# Side-chain swaps in a minibinder against PCu(A)C

Target, the copper chaperone PCu(A)C from Pseudomonadota: MKSHSMIAMLALAFMATGIRNVPAAAPAQLRIEAPWARETAEGQRDGGGFMTIVNDGKSADQLVAASSPVSAEVQIHTVQLENGMMRMRELPEGIAIPAQGRVELKPRSLHIMFIKLQRPLRAGEKVPVTLKFRAGGEQTVMMEVRAMAASMMSPMPAPPAK

Starting binder, 86 residues: PPPYSAAEAEQLLDVIEEPGFFLFSLIAQLPPDAAIEFEARAEDFRIRGRVRRDRGDPVLSARVRDLRTGETRPVDFEELAREAAQ

This is the structural model for those sequences.
């Protein structure tokens, strides 16, 4: 009886190992901390967005795109300091997020850029942004619009000289 | 000796960067040889910034007048960032 049951249990264990349930997908491992956008003036067509992206997962991921209903496009940018100047460069490959690491999007560094805003961003509003990650999929966060410094309440583009 | 305290360097970076951000997107919509100038102000400083494209990328340079001395000098953003981080 026990020997027969042991052979049957061995066969059942072999069938059970042959029919494994695939584990459910791991929980979302990317967290967005302190998402915020800069207030814009009337007539200002573009704005900046900032956040910290935290990857609690075991694998690297990549922020590859972003979008928002408040603008025609959202681009991923960086700022490089070189030859005494500040150079802004779009990152068409996006931003790598190391496993078990964090990446800061902040002024004068990595950031997102709202291109052709539908309206000004006003301090105290919340702006939805959908972030697309290569492996982590899409997340929508609400960015808090923060007030500009008092000394910067007026945009002032000068016309180009010829 | 560094020309700015850490607080002054941070203030300069802030007042230059915000209009520079706006103009970086605008310059991309203009002819490739266009340039845009702007002025910014901090308590003891007057800034003249210039945005243009270089090798396709928006680039910002600036000059700062120190109202306490009357001296005008080019901004070195690498130096300014180091001074602000102290």
């Amino acid at each position: 009886m026990k020997s027969h049951s042991m052979i049957a249990m061995l066969a059942l264990a072999f069938m059970a190992t042959g029919i494994r349930n695939v584990p459910a997908a791991a929980p979302a491992q990317l967290r967005i901390e302190a998402p915020w956008a800069r207030e814009t003036a009337e007539g200002q067509r573009d704005g900046g967005g900032f956040m910290t992206i935290v990857n609690d997962g075991k694998s690297a991921d990549q922020l590859v795109a972003a979008s928002s209903p408040v603008s025609a496009e959202v681009q991923i940018h960086t700022v490089q300091l070189e030859n005494g100047m500040m150079r802004m460069r779009e990152l068409p490959e996006g931003i790598a997020i190391p496993a078990q690491g964090r990446v800061e999007l902040k002024p004068r560094s990595l950031h997102i850029m709202f291109i052709k805003l539908q309206r000004p961003l006003r301090a105290g509003e919340k702006v939805p942004v959908t972030l697309k990650f290569r492996a982590g999929g899409e997340q929508t966060v609400m960015m808090e619009v923060r007030a500009m410094a008092a000394s910067m309440m007026s945009p002032m583009p000068a016309p180009p000289a010829k | 000796p560094p020309p700015y305290s850490a607080a002054e360097a941070e203030q300069l970076l802030d007042v230059i960067e915000e209009p520079g951000f706006f103009l970086f997107s605008l310059i991309a919509q203009l002819p490739p040889d266009a340039a845009i100038e702007f002025e910014a102000r901090a308590e003891d400083f007057r800034i003249r910034g210039r945005v243009r494209r270089d090798r396709g990328d928006p680039v910002l340079s600036a000059r700062v007048r120190d109202l306490r001395t009357g001296e005008t000098r080019p901004v070195d953003f690498e130096e300014l960032a180091r001074e602000a981080a102290q």

The site combined the target's charged R38, D46 and R108, a largely nonpolar patch around M88, H111 and M113, and an exposed hairpin spanning L81 to R89. The binder's first helix covered the charges and the patch, while its third strand and second helix met the hairpin. All structures and effects described here were computed, not measured. Every swap was made in the binder, starting from the current lead.

## Step 1: R41N+R55P

R41 grazed target S151, and loop residue R55 formed a salt bridge with target E82. There was reason to expect that these swaps made binding much weaker. Neither replacement held a contact, the binder moved, and its E10 and D14 lost their salt bridges to target R108. Removing two positive charges or stiffening the loop may have been responsible.

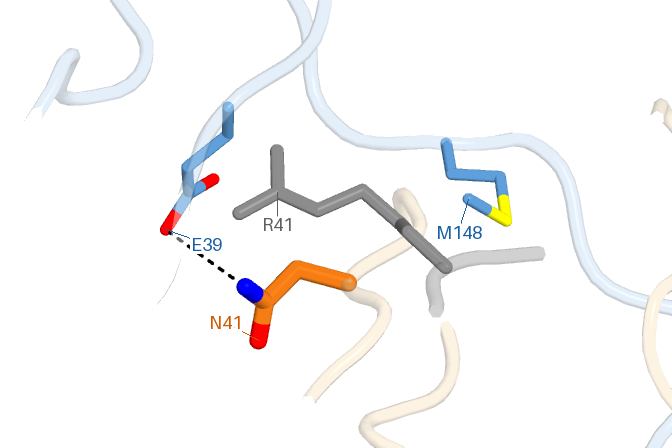
R41N near target E39 and M148, with the old binder laid onto the new pose, the old side chain gray, the new one orange and target residues blue. Dashes in these pictures mark polar contacts in a single prediction; the text counts only contacts that most of the models share.

## Step 2: E18I+A35G

E18, in the first helix, lay against target R38, and loop residue A35 brushed target P159 and A161. The computed call was worse. I18 turned to target M148 and M152, G35 made no lasting contact, and binder E17 replaced E10 in pairing with target R108. Nonpolar contact may have been a poor trade for an acid beside R38.

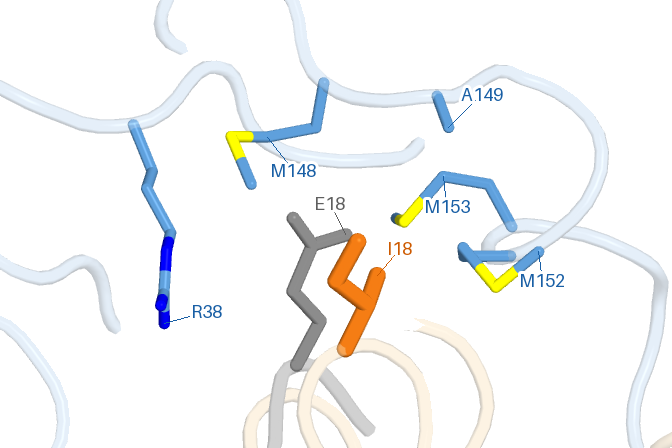
E18I with target R38, M148 and M152.

## Step 3: P19Q+S25R

In the first helix, P19 skimmed target M152 and S25 hydrogen-bonded to target D46. The predicted outcome was a gain of affinity, and this became the current lead. R25 formed a salt bridge with D46 and reached target I115, while Q19 stayed peripheral. The charge pair could have helped, as could removing a proline from mid-helix.

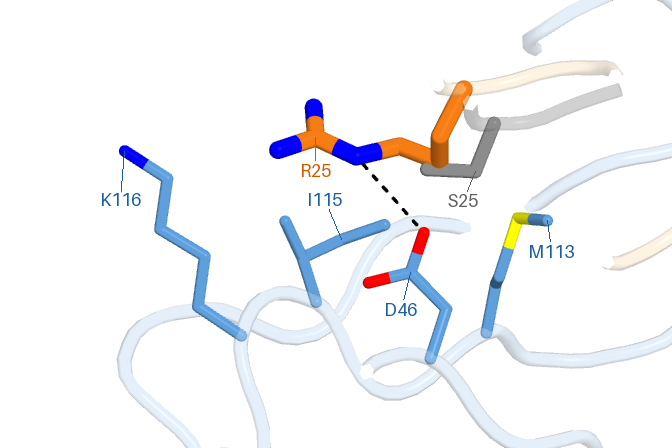
S25R with target D46, I115 and K116.

## Step 4: F24H+R25P

F24 rested on target M88, and R25 held its new salt bridge. When these swaps were modeled, the complex was stabilized, and both were carried forward. H24 hydrogen-bonded to target D46 and met target H77 and M113, while P25 still touched D46. Binder E17 gained a hydrogen bond to the backbone of target R108. Histidine perhaps suited this partly polar edge, taking over as the partner of D46.

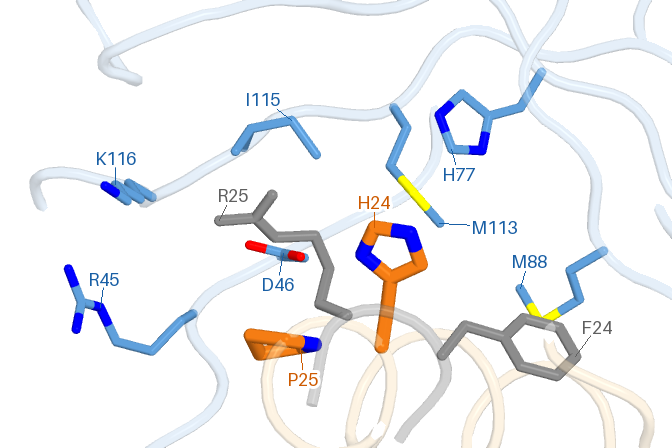
F24H+R25P with target D46, H77, M88 and M113.

## Step 5: D57L+F77E

D57, in the third strand, touched target R89 and paired with R87. F77, in the second helix, covered target L81, G84, M85 and M86. Binding was expected to be neither stronger nor weaker, so the lead stayed. L57 only grazed R87, and E77 kept just M86. New first-helix contacts with target R38 and A149 may have offset these losses.

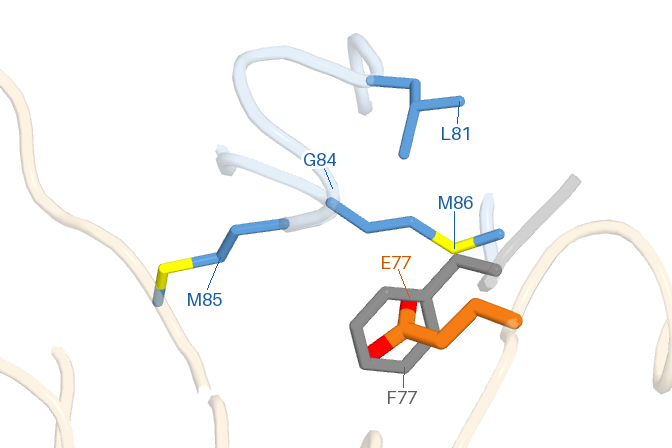
F77E with target L81, G84, M85 and M86.

## Step 6: I36W+F77Y

I36, in the first strand, lightly touched target P155, M156 and A158, while F77 covered the hairpin tip. The modeled call was worse. W36 lay against target P159 and P160, and Y77 lost target M85 but made a backbone hydrogen bond with G84. These modest changes did not clearly explain the decline.

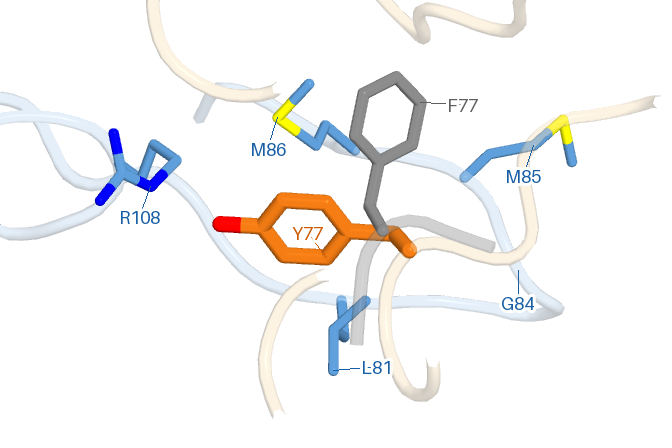
F77Y with target L81, G84, M85 and M86.

## Step 7: F21T+L23Y

F21 nestled among target R38, G48, F50, M88, H111 and M113, and nearby L23 touched target P155. The prediction was a loss of affinity. Y23 kept P155, but T21 reached only M113, and binder H24 lost its hydrogen bond to target D46. Threonine was probably too small to fill the space left by the ring.

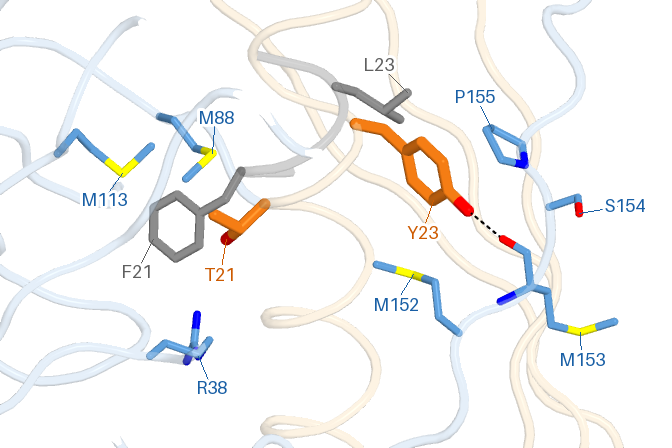
F21T+L23Y with target R38, M88, M113 and P155.

## Step 8: F77G+E78R

F77 covered the hairpin tip, while E78 touched target L81 and E82 and hydrogen-bonded to the N83 backbone. In the model, these swaps strongly destabilized the complex. Both positions lost their hold, and the binder was displaced. Glycine offers no side chain and can loosen a helix, and arginine reversed the neighboring charge, so either could have contributed.

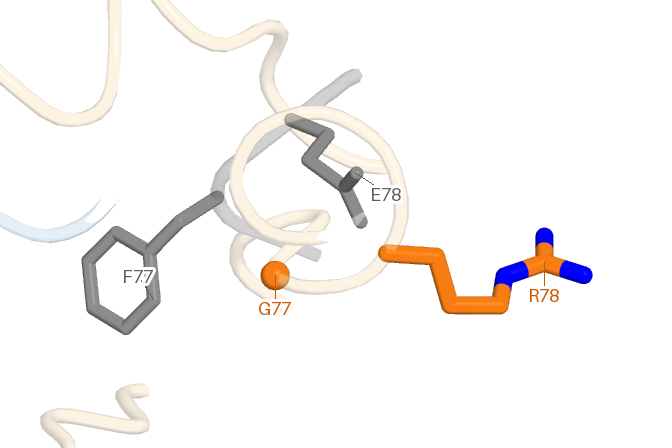
F77G+E78R, with the old binder laid onto the new pose and no target residue near enough to draw.

## Step 9: E10A+E78A

E10, in the first helix, formed a salt bridge with target R108, and E78 held the hairpin tip. There was reason to expect much weaker binding from this pair. A10 made no lasting contact, A78 kept only target L81, and the binder settled differently. Losing polar anchors on two separate helices was the likely cause, though their shares could not be separated.

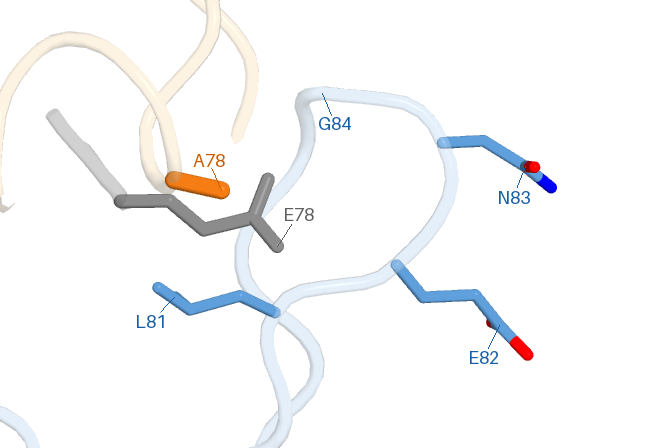
E78A with target L81, E82, N83 and G84.

## Step 10: E18Y+F22S

E18 lay against target R38 and M148, and F22, one helical turn along, against target Q44 and P155. The computed call was far worse. The variant could not be placed reliably on the target, so its contacts were unknown. Losing the acid near R38, the ring near Q44, or both may have undermined the helix's fit.

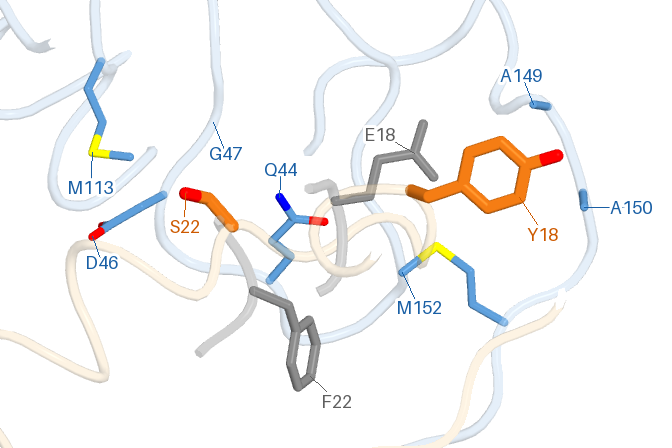
E18Y+F22S, laid onto the earlier design's pose, with target Q44, D46, A149 and M152.

## Step 11: Q19Y+F21K

Q19 touched target M152, and F21 filled the central patch. The predicted outcome was a large loss of affinity. Y19 met target M156, K21 kept only target H111 and M113, and the binder slid, breaking the salt bridge from its E17 to target R38. A flexible, positive lysine probably suited neither the nonpolar surface nor the nearby arginine.

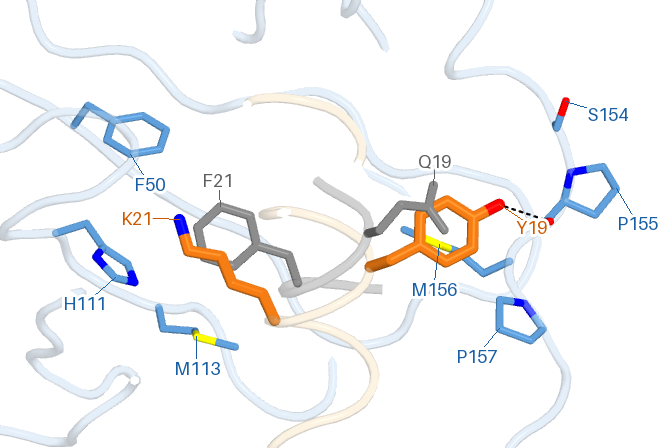
Q19Y+F21K with target F50, H111, M113 and M156.

## Step 12: Q11K+E37K

Q11, in the first helix, brushed target A149, and E37, in the first strand, shared a backbone hydrogen bond with target M156. When the pair was modeled, the complex was destabilized. K11 grazed target S151, K37 lost contact, and binder F21 no longer reached target F50. Extra positive charge may have been unfavorable against this arginine-rich site.

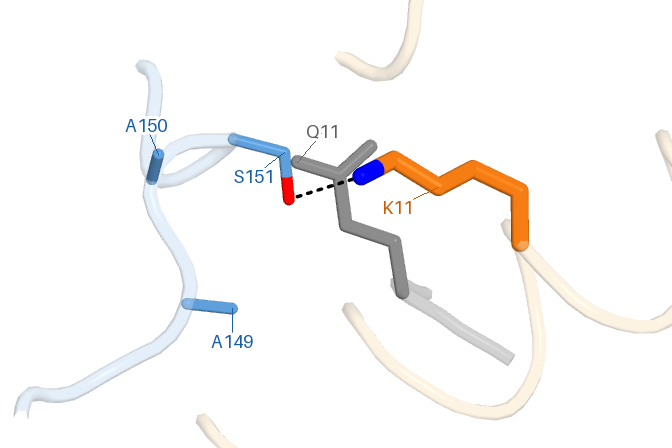
Q11K with target A149, A150 and S151.

## Step 13: P58V+F77M

P58, in the third strand, touched target M88 and hydrogen-bonded to it through the backbone, while F77 covered the hairpin tip. Binding was expected to be stronger, and this variant became the current lead. V58 kept that bond. M77 kept the ring's partners and added a backbone hydrogen bond with target G84, although binder H24 lost its bond to target D46. Valine's preference for strands and methionine's flexibility were both plausible benefits.

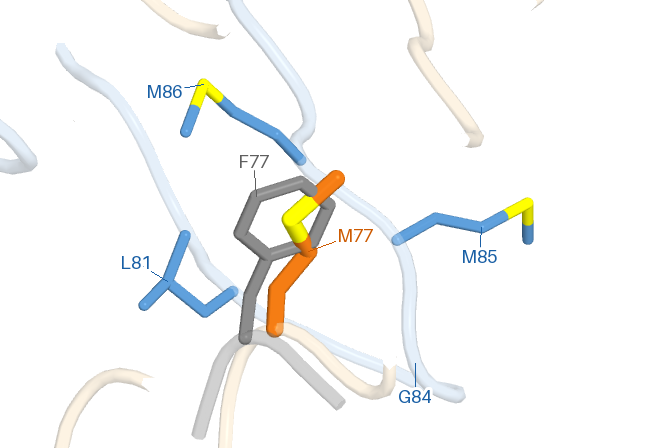
F77M with target L81, G84, M85 and M86.

## Step 14: R52I+M77V

R52, in the second strand, skimmed target M85, and M77 spanned the hairpin tip. The modeled call was no appreciable difference, leaving the lead in place. I52 made no lasting contact. V77 lost target M86 but retained L81, M85 and the bond with G84, suggesting that a smaller nonpolar side chain could suffice.

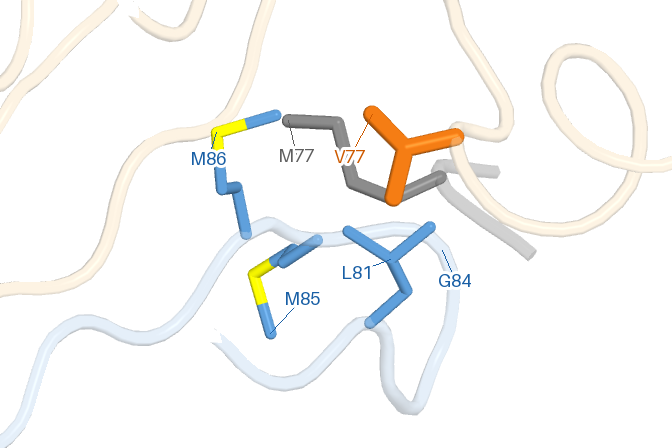
M77V with target L81, G84, M85 and M86.

## Step 15: P25Y+F38I

P25 rested against target D46, while the binder's F38, in the first strand, had no consistent target partner. The prediction was essentially unchanged affinity, and neither swap was kept. Y25 touched target R45, D46 and K116, and I38 met target M153 to P155. The added contacts may have been too exposed to contribute much.

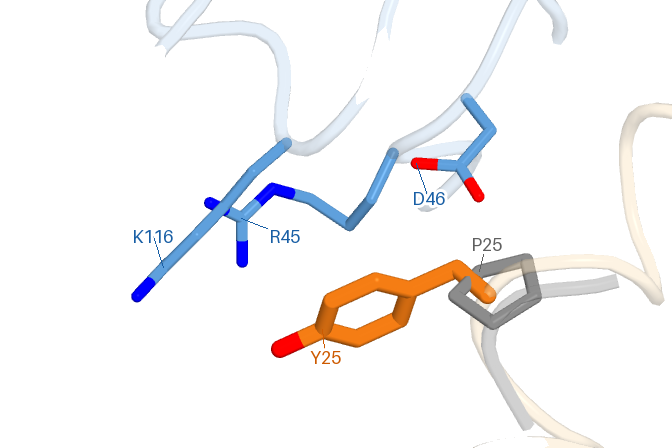
P25Y with target R45, D46 and K116.

## Step 16: I36L+E37I

In the first strand, I36 had no persistent contact and E37 grazed target P157. In the model, the complex was largely unaffected, so the lead stayed. L36 met P157, while I37 touched target A158 and made a backbone hydrogen bond with M156. This proline-rich tail was perhaps too mobile to reward closer contact.

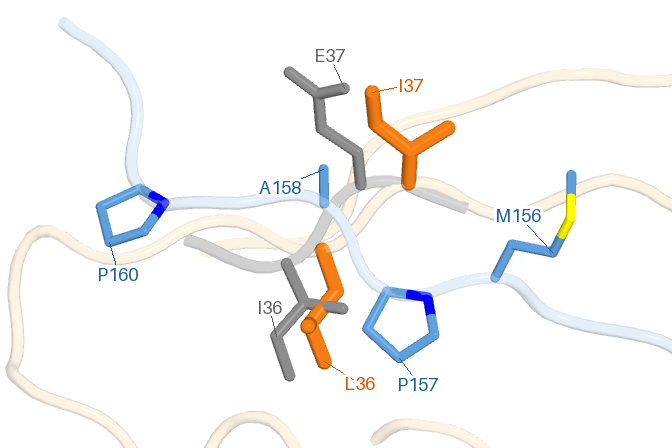
I36L+E37I with target M156, P157, A158 and P160.

## The resulting design

The best design came from step 13 and differed from the start by P19Q+F24H+S25P+P58V+F77M. It was predicted to bind far better than the starting binder, with a confidently modeled interface.

Final sequence: PPPYSAAEAEQLLDVIEEQGFFLHPLIAQLPPDAAIEFEARAEDFRIRGRVRRDRGDVVLSARVRDLRTGETRPVDMEELAREAAQ

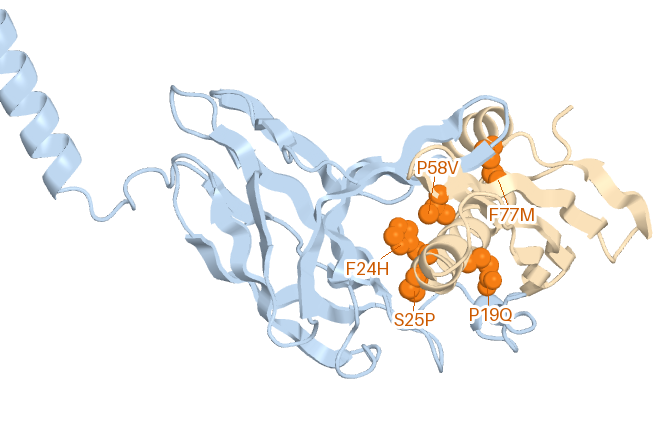
The whole final complex, with the target pale blue, the binder pale orange and side chains that differ from the start shown as orange spheres.

## What the target wanted

Because swaps always came in pairs, preferences at single positions remained inferences. On the binder's first helix, the predictions favored an aromatic F21 in the patch around target F50, M88, H111 and M113, flanked by F22 and H24. They also favored acids at 10, 14, 17 and 18, facing target R38 and R108. Position 25 was permissive, with proline and tyrosine faring similarly.

At the hairpin, the favored design paired binder V58 and L60 with the backbone of target M88 and M86, and set D54 and D57 against the target's arginines. Methionine or valine at binder position 77 suited the tip, with E78 hydrogen-bonding beside it.

The predictions argued against variants with a small or charged residue at 21, replacements for E18 or E78, glycine at 77, the R41N+R55P pair, or lysines at 11 and 37. Extra contact with the target's tail brought no predicted gain.